# Nanobody edits against a Fictibacillus HPr domain-containing protein

Target, an HPr domain-containing protein from Fictibacillus: MLKEAAKMKVICRTPLFAGNAGDVVRFFEKYEERVYVKKGGHTANGKSLLGLIALSCYPDSELDVICEPHNPSFYEELFTIGIFQRLPQ

Starting nanobody, numbered sequentially along the chain: DVQLVESGGGLVQPGGSLRLSCAASGDVSSIQSMGWYRQAPGKQRELVATIRRSGSTKYADSVKGRFTISRDNAKNTVYLQMNSLRPEDTAVYYCNAFVIDSDDDPYYYWGQGTLVTVSS

A model of the two together, with the target as the first chain:
């Protein structure tokens, strides 16, 4: 039996508001899967601009990104947009 | 924890049918959805079908109209009915469960896989 975390821990290198939050939403909207972003005890719909802004991310904030159903290509592509940096899991 | 036991794989001719089963046990009340993924040699694992606790389903475009996912709630078992099989459906099929534990942490659980070969 194989168990794995259904989230990807990342560092957001920029604040998530204004244009860069929009870039993140446009990236997430390319996927049919449900995408959530968690910071601390708060969870946002990753495809909601206002939801992402409400997380109040400062530079180098640690976040969890969740793609459901599981899509490995989503997690591989997440780091191509230049906003997120991979953390050891 | 959740355990997943797959069955039903085998060799079938093109145009044939197979039915896969995946029985879940353990902390089944924490399961939010179950589904099937497949992986052909040299390719990434890909979604085939999922069924959520609500009963809603999702299918990969390549299998729509040919494959049906269903659930027997009493047995905590999901099924994948595979009809009109093609050689391109050849892969190891993995059962998957999406679970949110008591600490609100999300996990995937995977079965060991069952081989489906579609060949004349």
């Amino acid at each position: 039996m194989l168990k794995e975390a259904a989230k990807m821990k990342v560092i957001c290198r920029t604040p998530l508001f204004a244009g860069n939050a929009g870039d993140v939403v446009r990236f997430f909207e390319k996927y049919e899967e449900r995408v959530y972003v968690k910071k601390g005890g708060h969870t946002a719909n990753g495809k909601s601009l206002l939801g992402l802004i409400a997380l109040s991310c400062y530079p180098d904030s640690e976040l969890d990104v969740i793609c459901e159903p599981h899509n490995p290509s989503f997690y591989e592509e997440l780091f191509t947009i230049g906003i997120f940096q991979r953390l050891p899991q | 924890d959740v355990q997943l036991v797959e069955s039903g794989g085998g060799l079938v001719q093109p145009g044939g049918s197979l039915r896969l089963s995946c029985a879940a046990s353990g902390d089944v009340s924490s399961i939010q959805s179950m589904g099937w993924y497949r992986q052909a040699p040299g390719k990434q694992r890909e979604l085939v079908a999922t069924i959520r606790r609500s009963g809603s389903t999702k299918y990969a475009d390549s299998v729509k109209g040919r494959f049906t996912i269903s659930r027997d709630n009493a047995k905590n078992t999901v099924y994948l009915q595979m009809n009109s099989l093609r050689p391109e459906d050849t892969a190891v099929y993995y059962c998957n469960a999406f679970v949110i534990d008591s600490d609100d942490d999300p996990y995937y659980y995977w079965g060991q896989g069952t081989l489906v070969t579609v060949s004349s």

All structures and changes in binding described here were computed, and none was checked by experiment.

## Trial 1: D105Y

The CDR3 edit D105Y was predicted to be harmful. Asp105 had formed a salt bridge with target Lys7, which tyrosine cannot do. The variant had no reliable pose, so the cause remained uncertain.

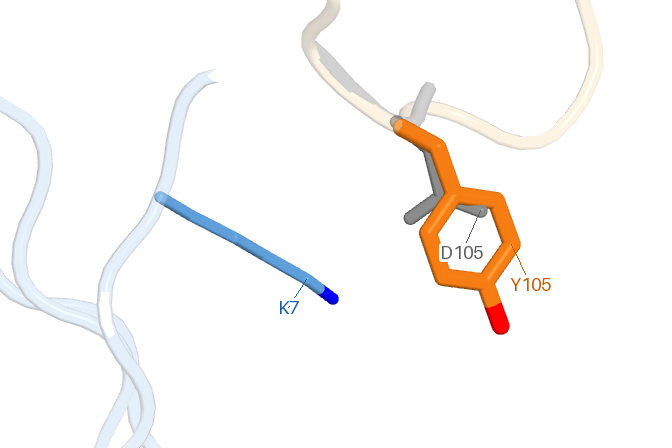
D105Y beside target Lys7, with the old side chain gray, the new one orange and target residues blue. In every panel, a dashed line is a polar contact in that particular model; the text goes by what most predictions agree on, which may be fewer bonds.

## Trial 2: P106N

P106N, also in CDR3, came out behind in the prediction. Asparagine kept proline's backbone hydrogen bond and packing with target Ala6, but lost its contacts with Lys7 and Ile66. The binder's Asp105 salt bridge also disappeared. A polar amide probably suited the surface around target Ile66 poorly.

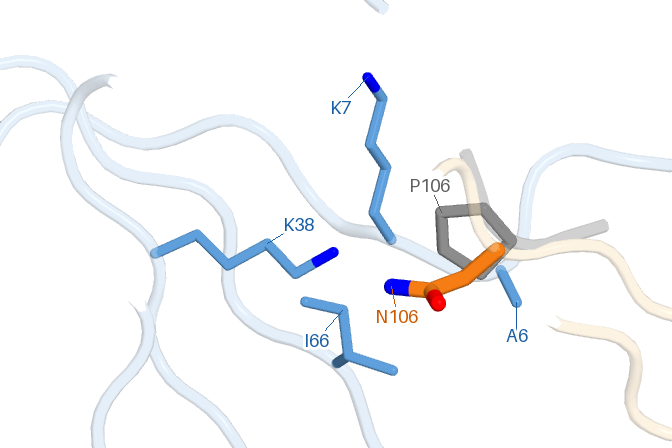
P106N with target Ala6, Lys7, Lys38 and Ile66.

## Trial 3: R52Q

In CDR2, R52Q was predicted to be harmless but brought no gain. Arg52 had paired with target Glu68 while lying against the like-charged Arg34. Glutamine kept only the Arg34 contact, so lost attraction and relieved repulsion may have cancelled. The binder's Trp110 also lost its hydrogen bond to target Glu4.

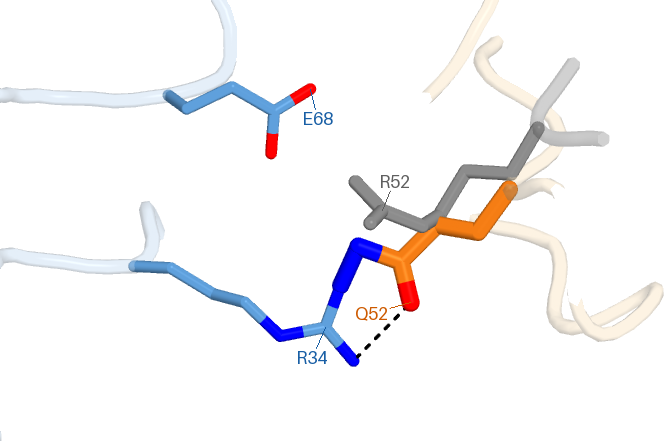
R52Q with target Arg34 and Glu68.

## Trial 4: D104W and Y107W

Together, the CDR3 edits D104W and Y107W came out level in the prediction. Trp104 only grazed target Lys38, giving up aspartate's salt bridge and backbone hydrogen bond. Trp107 added target Glu4 to tyrosine's contacts with Lys3 and Ala5. The effects may have offset each other, or both been small.

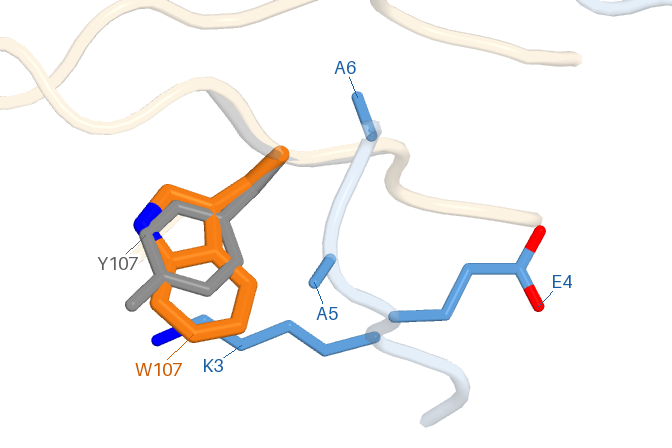
Y107W with target Lys3, Glu4, Ala5 and Ala6.

## Trial 5: Y107E

With Y107E, the design was expected to be a weaker binder. Tyr107 had rested on target Lys3 and Ala5, whereas the variant could not be placed reliably. A negative charge near target Glu4 may have been unwelcome.

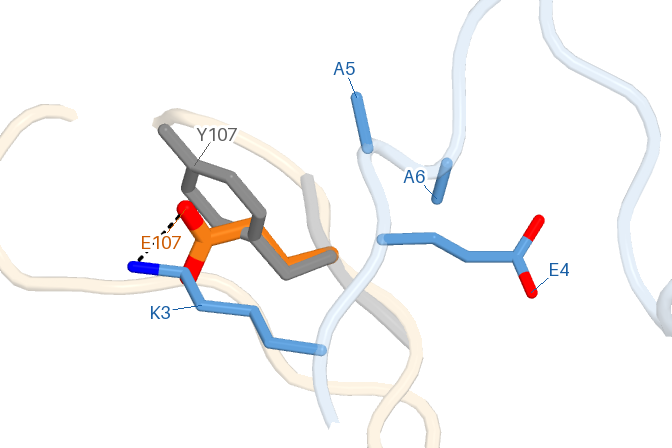
Y107E with target Lys3, Glu4, Ala5 and Ala6.

## Trial 6: F98K

The CDR3 edit F98K was predicted to be very harmful. Phe98 had lain against target Ala6 and Glu68, and no dependable pose emerged with lysine. Despite the nearby acid, this spot seemed to need a ring more than a positive charge.

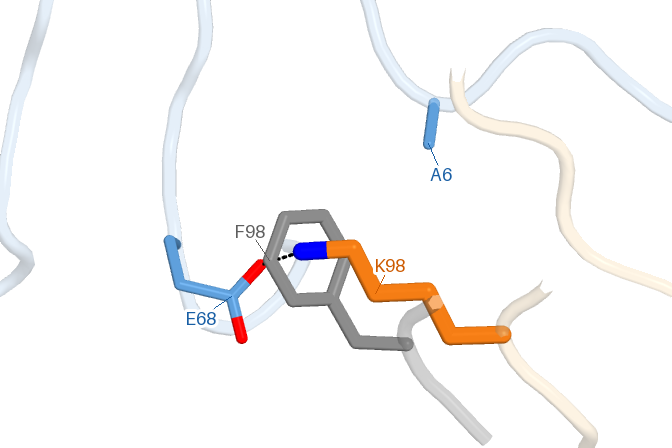
F98K with target Ala6 and Glu68.

## Trial 7: T50Y

T50Y, in CDR2, came out far ahead in the prediction and was carried forward. Threonine had touched only target Pro69, while tyrosine covered Glu68 too. The binder's Tyr108 also gained packing and a hydrogen bond with target Tyr75. Aromatic rings stack well on proline, which may have seated the nanobody better.

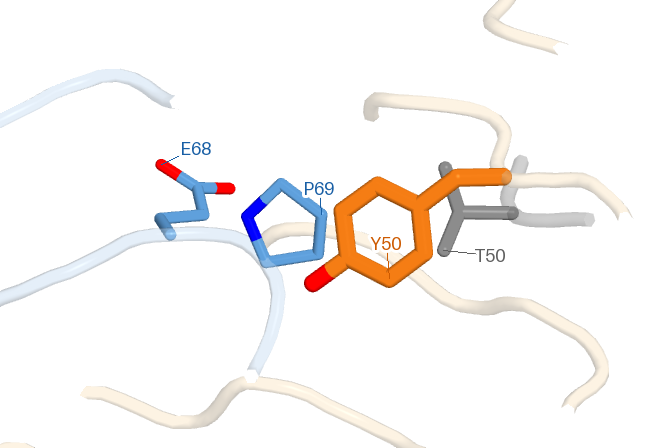
T50Y with target Glu68 and Pro69.

## Trial 8: F98L

F98L was expected to give a much weaker binder than the best design so far, which now carried Tyr50. Phe98 had spanned target Ala6, Ile66 and Glu68, but leucine only brushed Ala6 and Glu68. The binder's Ser33 and Tyr108 lost hydrogen bonds to target Glu68 and Tyr75, though others formed elsewhere. Hydrophobicity without the ring's reach was apparently insufficient.

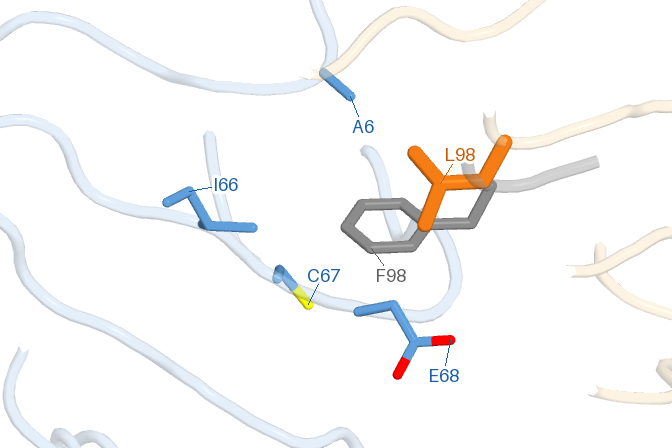
F98L with target Ala6, Ile66, Cys67 and Glu68.

## Trial 9: Y108K

The prediction put the CDR3 edit Y108K far behind. Tyr108 had nestled among target Glu4, Ala6, His70 and Tyr75, hydrogen bonding to Tyr75 and the backbones of Glu4 and Cys67. Lysine held no lasting contact, and the nanobody shifted, parting its Asp1 from target Lys3 and its Tyr37 from target His70. Tyr108 therefore looked like an anchor.

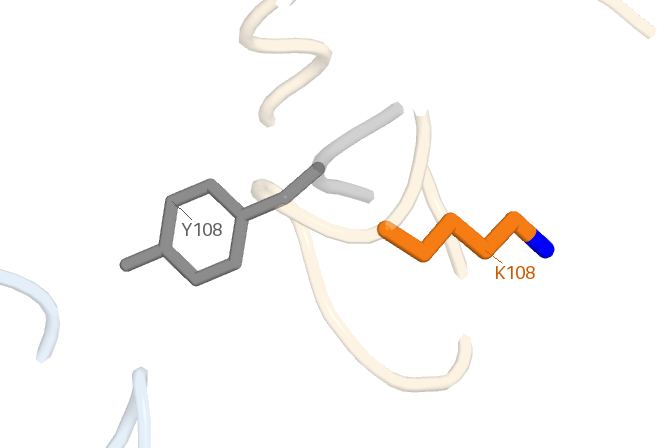
Y108K, with the old binder laid onto the new pose and no target residue close enough to draw.

## Trial 10: S33H and F98T

Combining S33H in CDR1 with F98T was predicted to be very harmful. Ser33 had hydrogen bonded to target Glu68, beside the patch Phe98 covered, and the variant had no trustworthy pose. Losing the phenyl ring again could explain this, but the histidine's share was unknown.

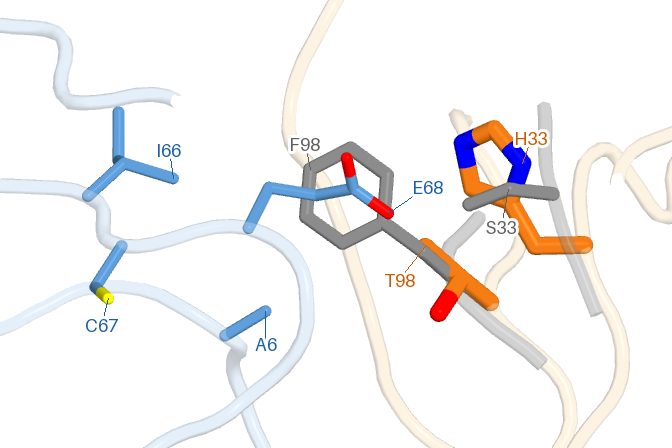
F98T and S33H with target Ala6, Ile66, Cys67 and Glu68.

## Trial 11: Y109F

Y109F, in CDR3, left the predicted binding about unchanged. Both rings leaned on target Lys3, which also gained packing from the binder's Asp1. The hydroxyl appeared dispensable.

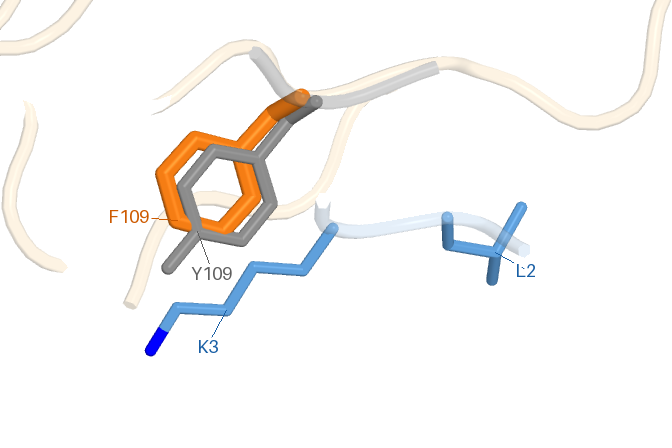
Y109F with target Leu2 and Lys3.

## Trial 12: Y50H

The edit Y50H was predicted to be harmless, and Tyr50 stayed. Histidine remained against target Pro69 and exchanged tyrosine's packing on Glu68 for a hydrogen bond. A smaller, more polar ring seemed to serve equally well.

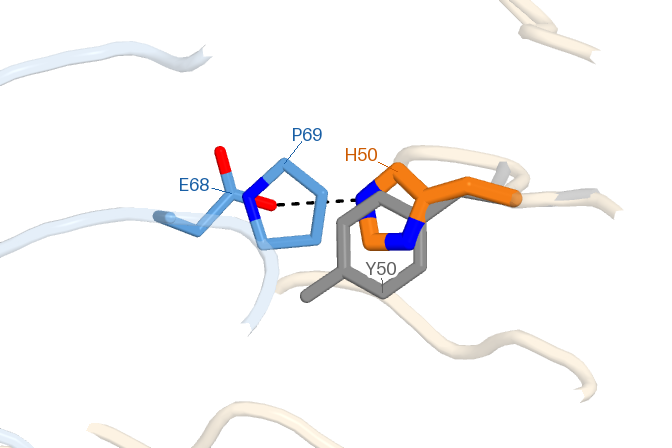
Y50H with target Glu68 and Pro69.

## Trial 13: R52W and P106A

R52W and P106A together came out ahead in the prediction, and both were kept. Trp52 spread over target Arg34, Glu68 and Pro69, replacing the Glu68 salt bridge with a hydrogen bond and removing the charge repulsion with Arg34. Ala106 preserved proline's contacts with target Ala6 and Ile66, but not Lys7.

The binder's Tyr50 drew away from target Glu68, and its Asp105 lost the salt bridge to target Lys7, so that bridge seemed inessential. Tryptophan's broad face was a plausible source of the gain, but neither edit was tried alone.

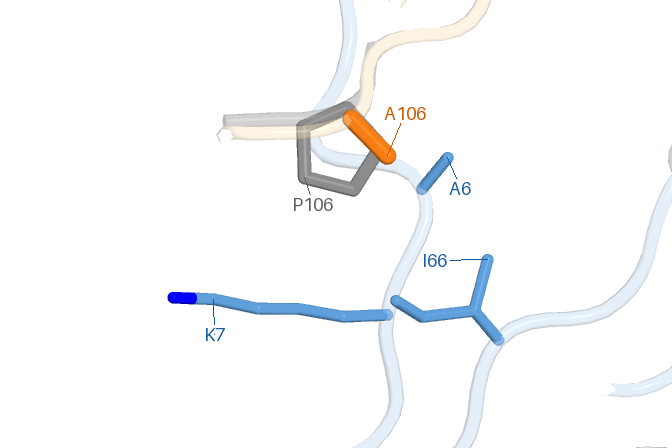
P106A with target Ala6, Lys7 and Ile66.

## Trial 14: Y107M

Y107M was expected to bind about as well as the best design so far, with its Tyr50, Trp52 and Ala106. Methionine lay along target Lys3, Glu4 and Ala5 just as tyrosine had, suggesting that a ring was unnecessary here.

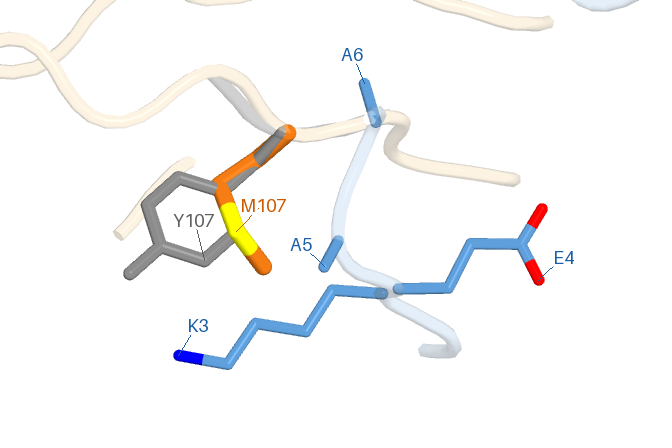
Y107M with target Lys3, Glu4, Ala5 and Ala6.

## Trial 15: Y107H

The prediction also placed Y107H level with the best design so far. Histidine kept only target Lys3 among tyrosine's partners, and the binder's Lys58 lost a salt bridge to target Glu33. Those losses seemed to matter little.

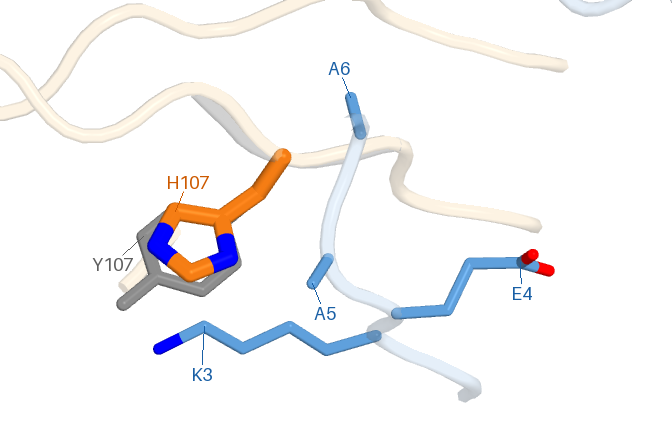
Y107H with target Lys3, Glu4, Ala5 and Ala6.

## Trial 16: Y50V

With Y50V, a much weaker binder was expected. Tyrosine had rested on target Pro69, while valine made no persistent contact. New contacts from the binder's Leu47 to target Pro69 and Asp105 to target Lys7 did not compensate. Like threonine, valine was probably too short to replace a ring.

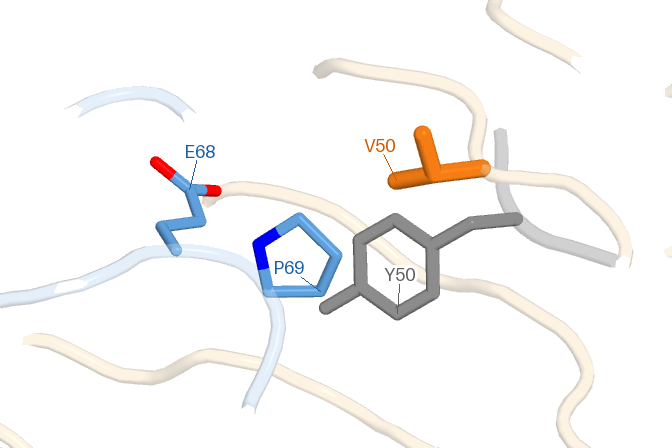
Y50V with target Glu68 and Pro69.

## Trial 17: S54N

In CDR2, S54N was predicted to make little difference. Serine and asparagine both only skimmed target Arg34, consistent with a position at the interface's rim.

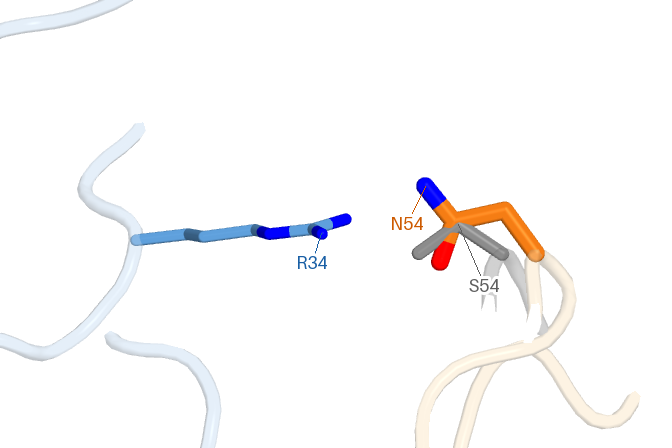
S54N with target Arg34.

## Trial 18: K58M

The CDR2 edit K58M was predicted to be helpful and was kept. Lysine had formed salt bridges with target Glu32 and Glu33, whereas methionine lay against both and reached Pro69. The binder's Leu47 gained contact with target Pro69 and its Ser54 hydrogen bonded to target Arg34, while its Trp110 lost packing with target Leu2. Nonpolar cover around Pro69 may have outweighed the salt bridges, which often contribute little when exposed to water.

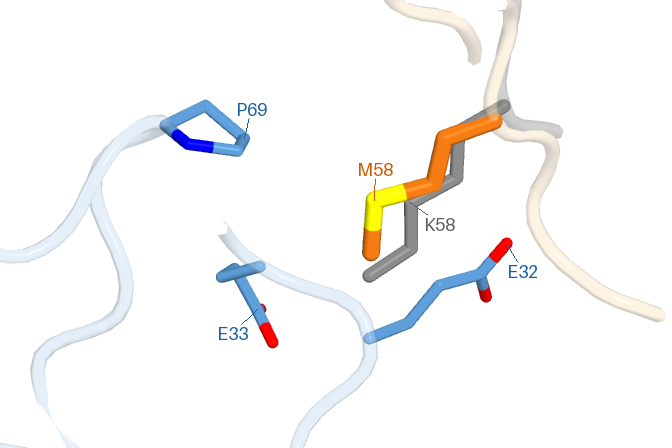
K58M with target Glu32, Glu33 and Pro69.

## What this target wants from a binder

The best design overall carried T50Y, R52W, K58M and P106A. It came out far ahead of the start in the prediction, with a confidently modelled interface.

Final sequence: DVQLVESGGGLVQPGGSLRLSCAASGDVSSIQSMGWYRQAPGKQRELVAYIWRSGSTMYADSVKGRFTISRDNAKNTVYLQMNSLRPEDTAVYYCNAFVIDSDDDAYYYWGQGTLVTVSS

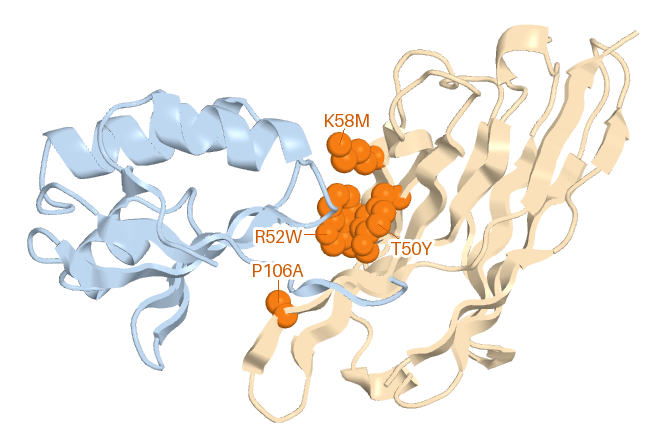
The final complex, with the target pale blue, the binder pale orange and the changed side chains as orange spheres.

The predictions favored keeping two aromatic residues in CDR3: Phe98 over target Ala6, Ile66 and Glu68, and Tyr108 among target Glu4, His70 and Tyr75. Backbone hydrogen bonds from binder positions 106, 108 and 110 ran along target Ala6, Glu4 and Leu2.

In CDR2, they favored covering target Pro69 with a ring at 50 (tyrosine or histidine) and methionine at 58. Tryptophan at 52 was favored together with alanine at 106. Binder positions 54 and 109 accepted conservative edits, and 107 tolerated varied, sizeable uncharged side chains.

The predictions disfavored replacing Phe98, and likewise lysine at 108, short branched residues at 50, glutamate at 107, asparagine at 106 and tyrosine at 105. Overall, they rewarded well-placed rings and nonpolar contact more than surface salt bridges.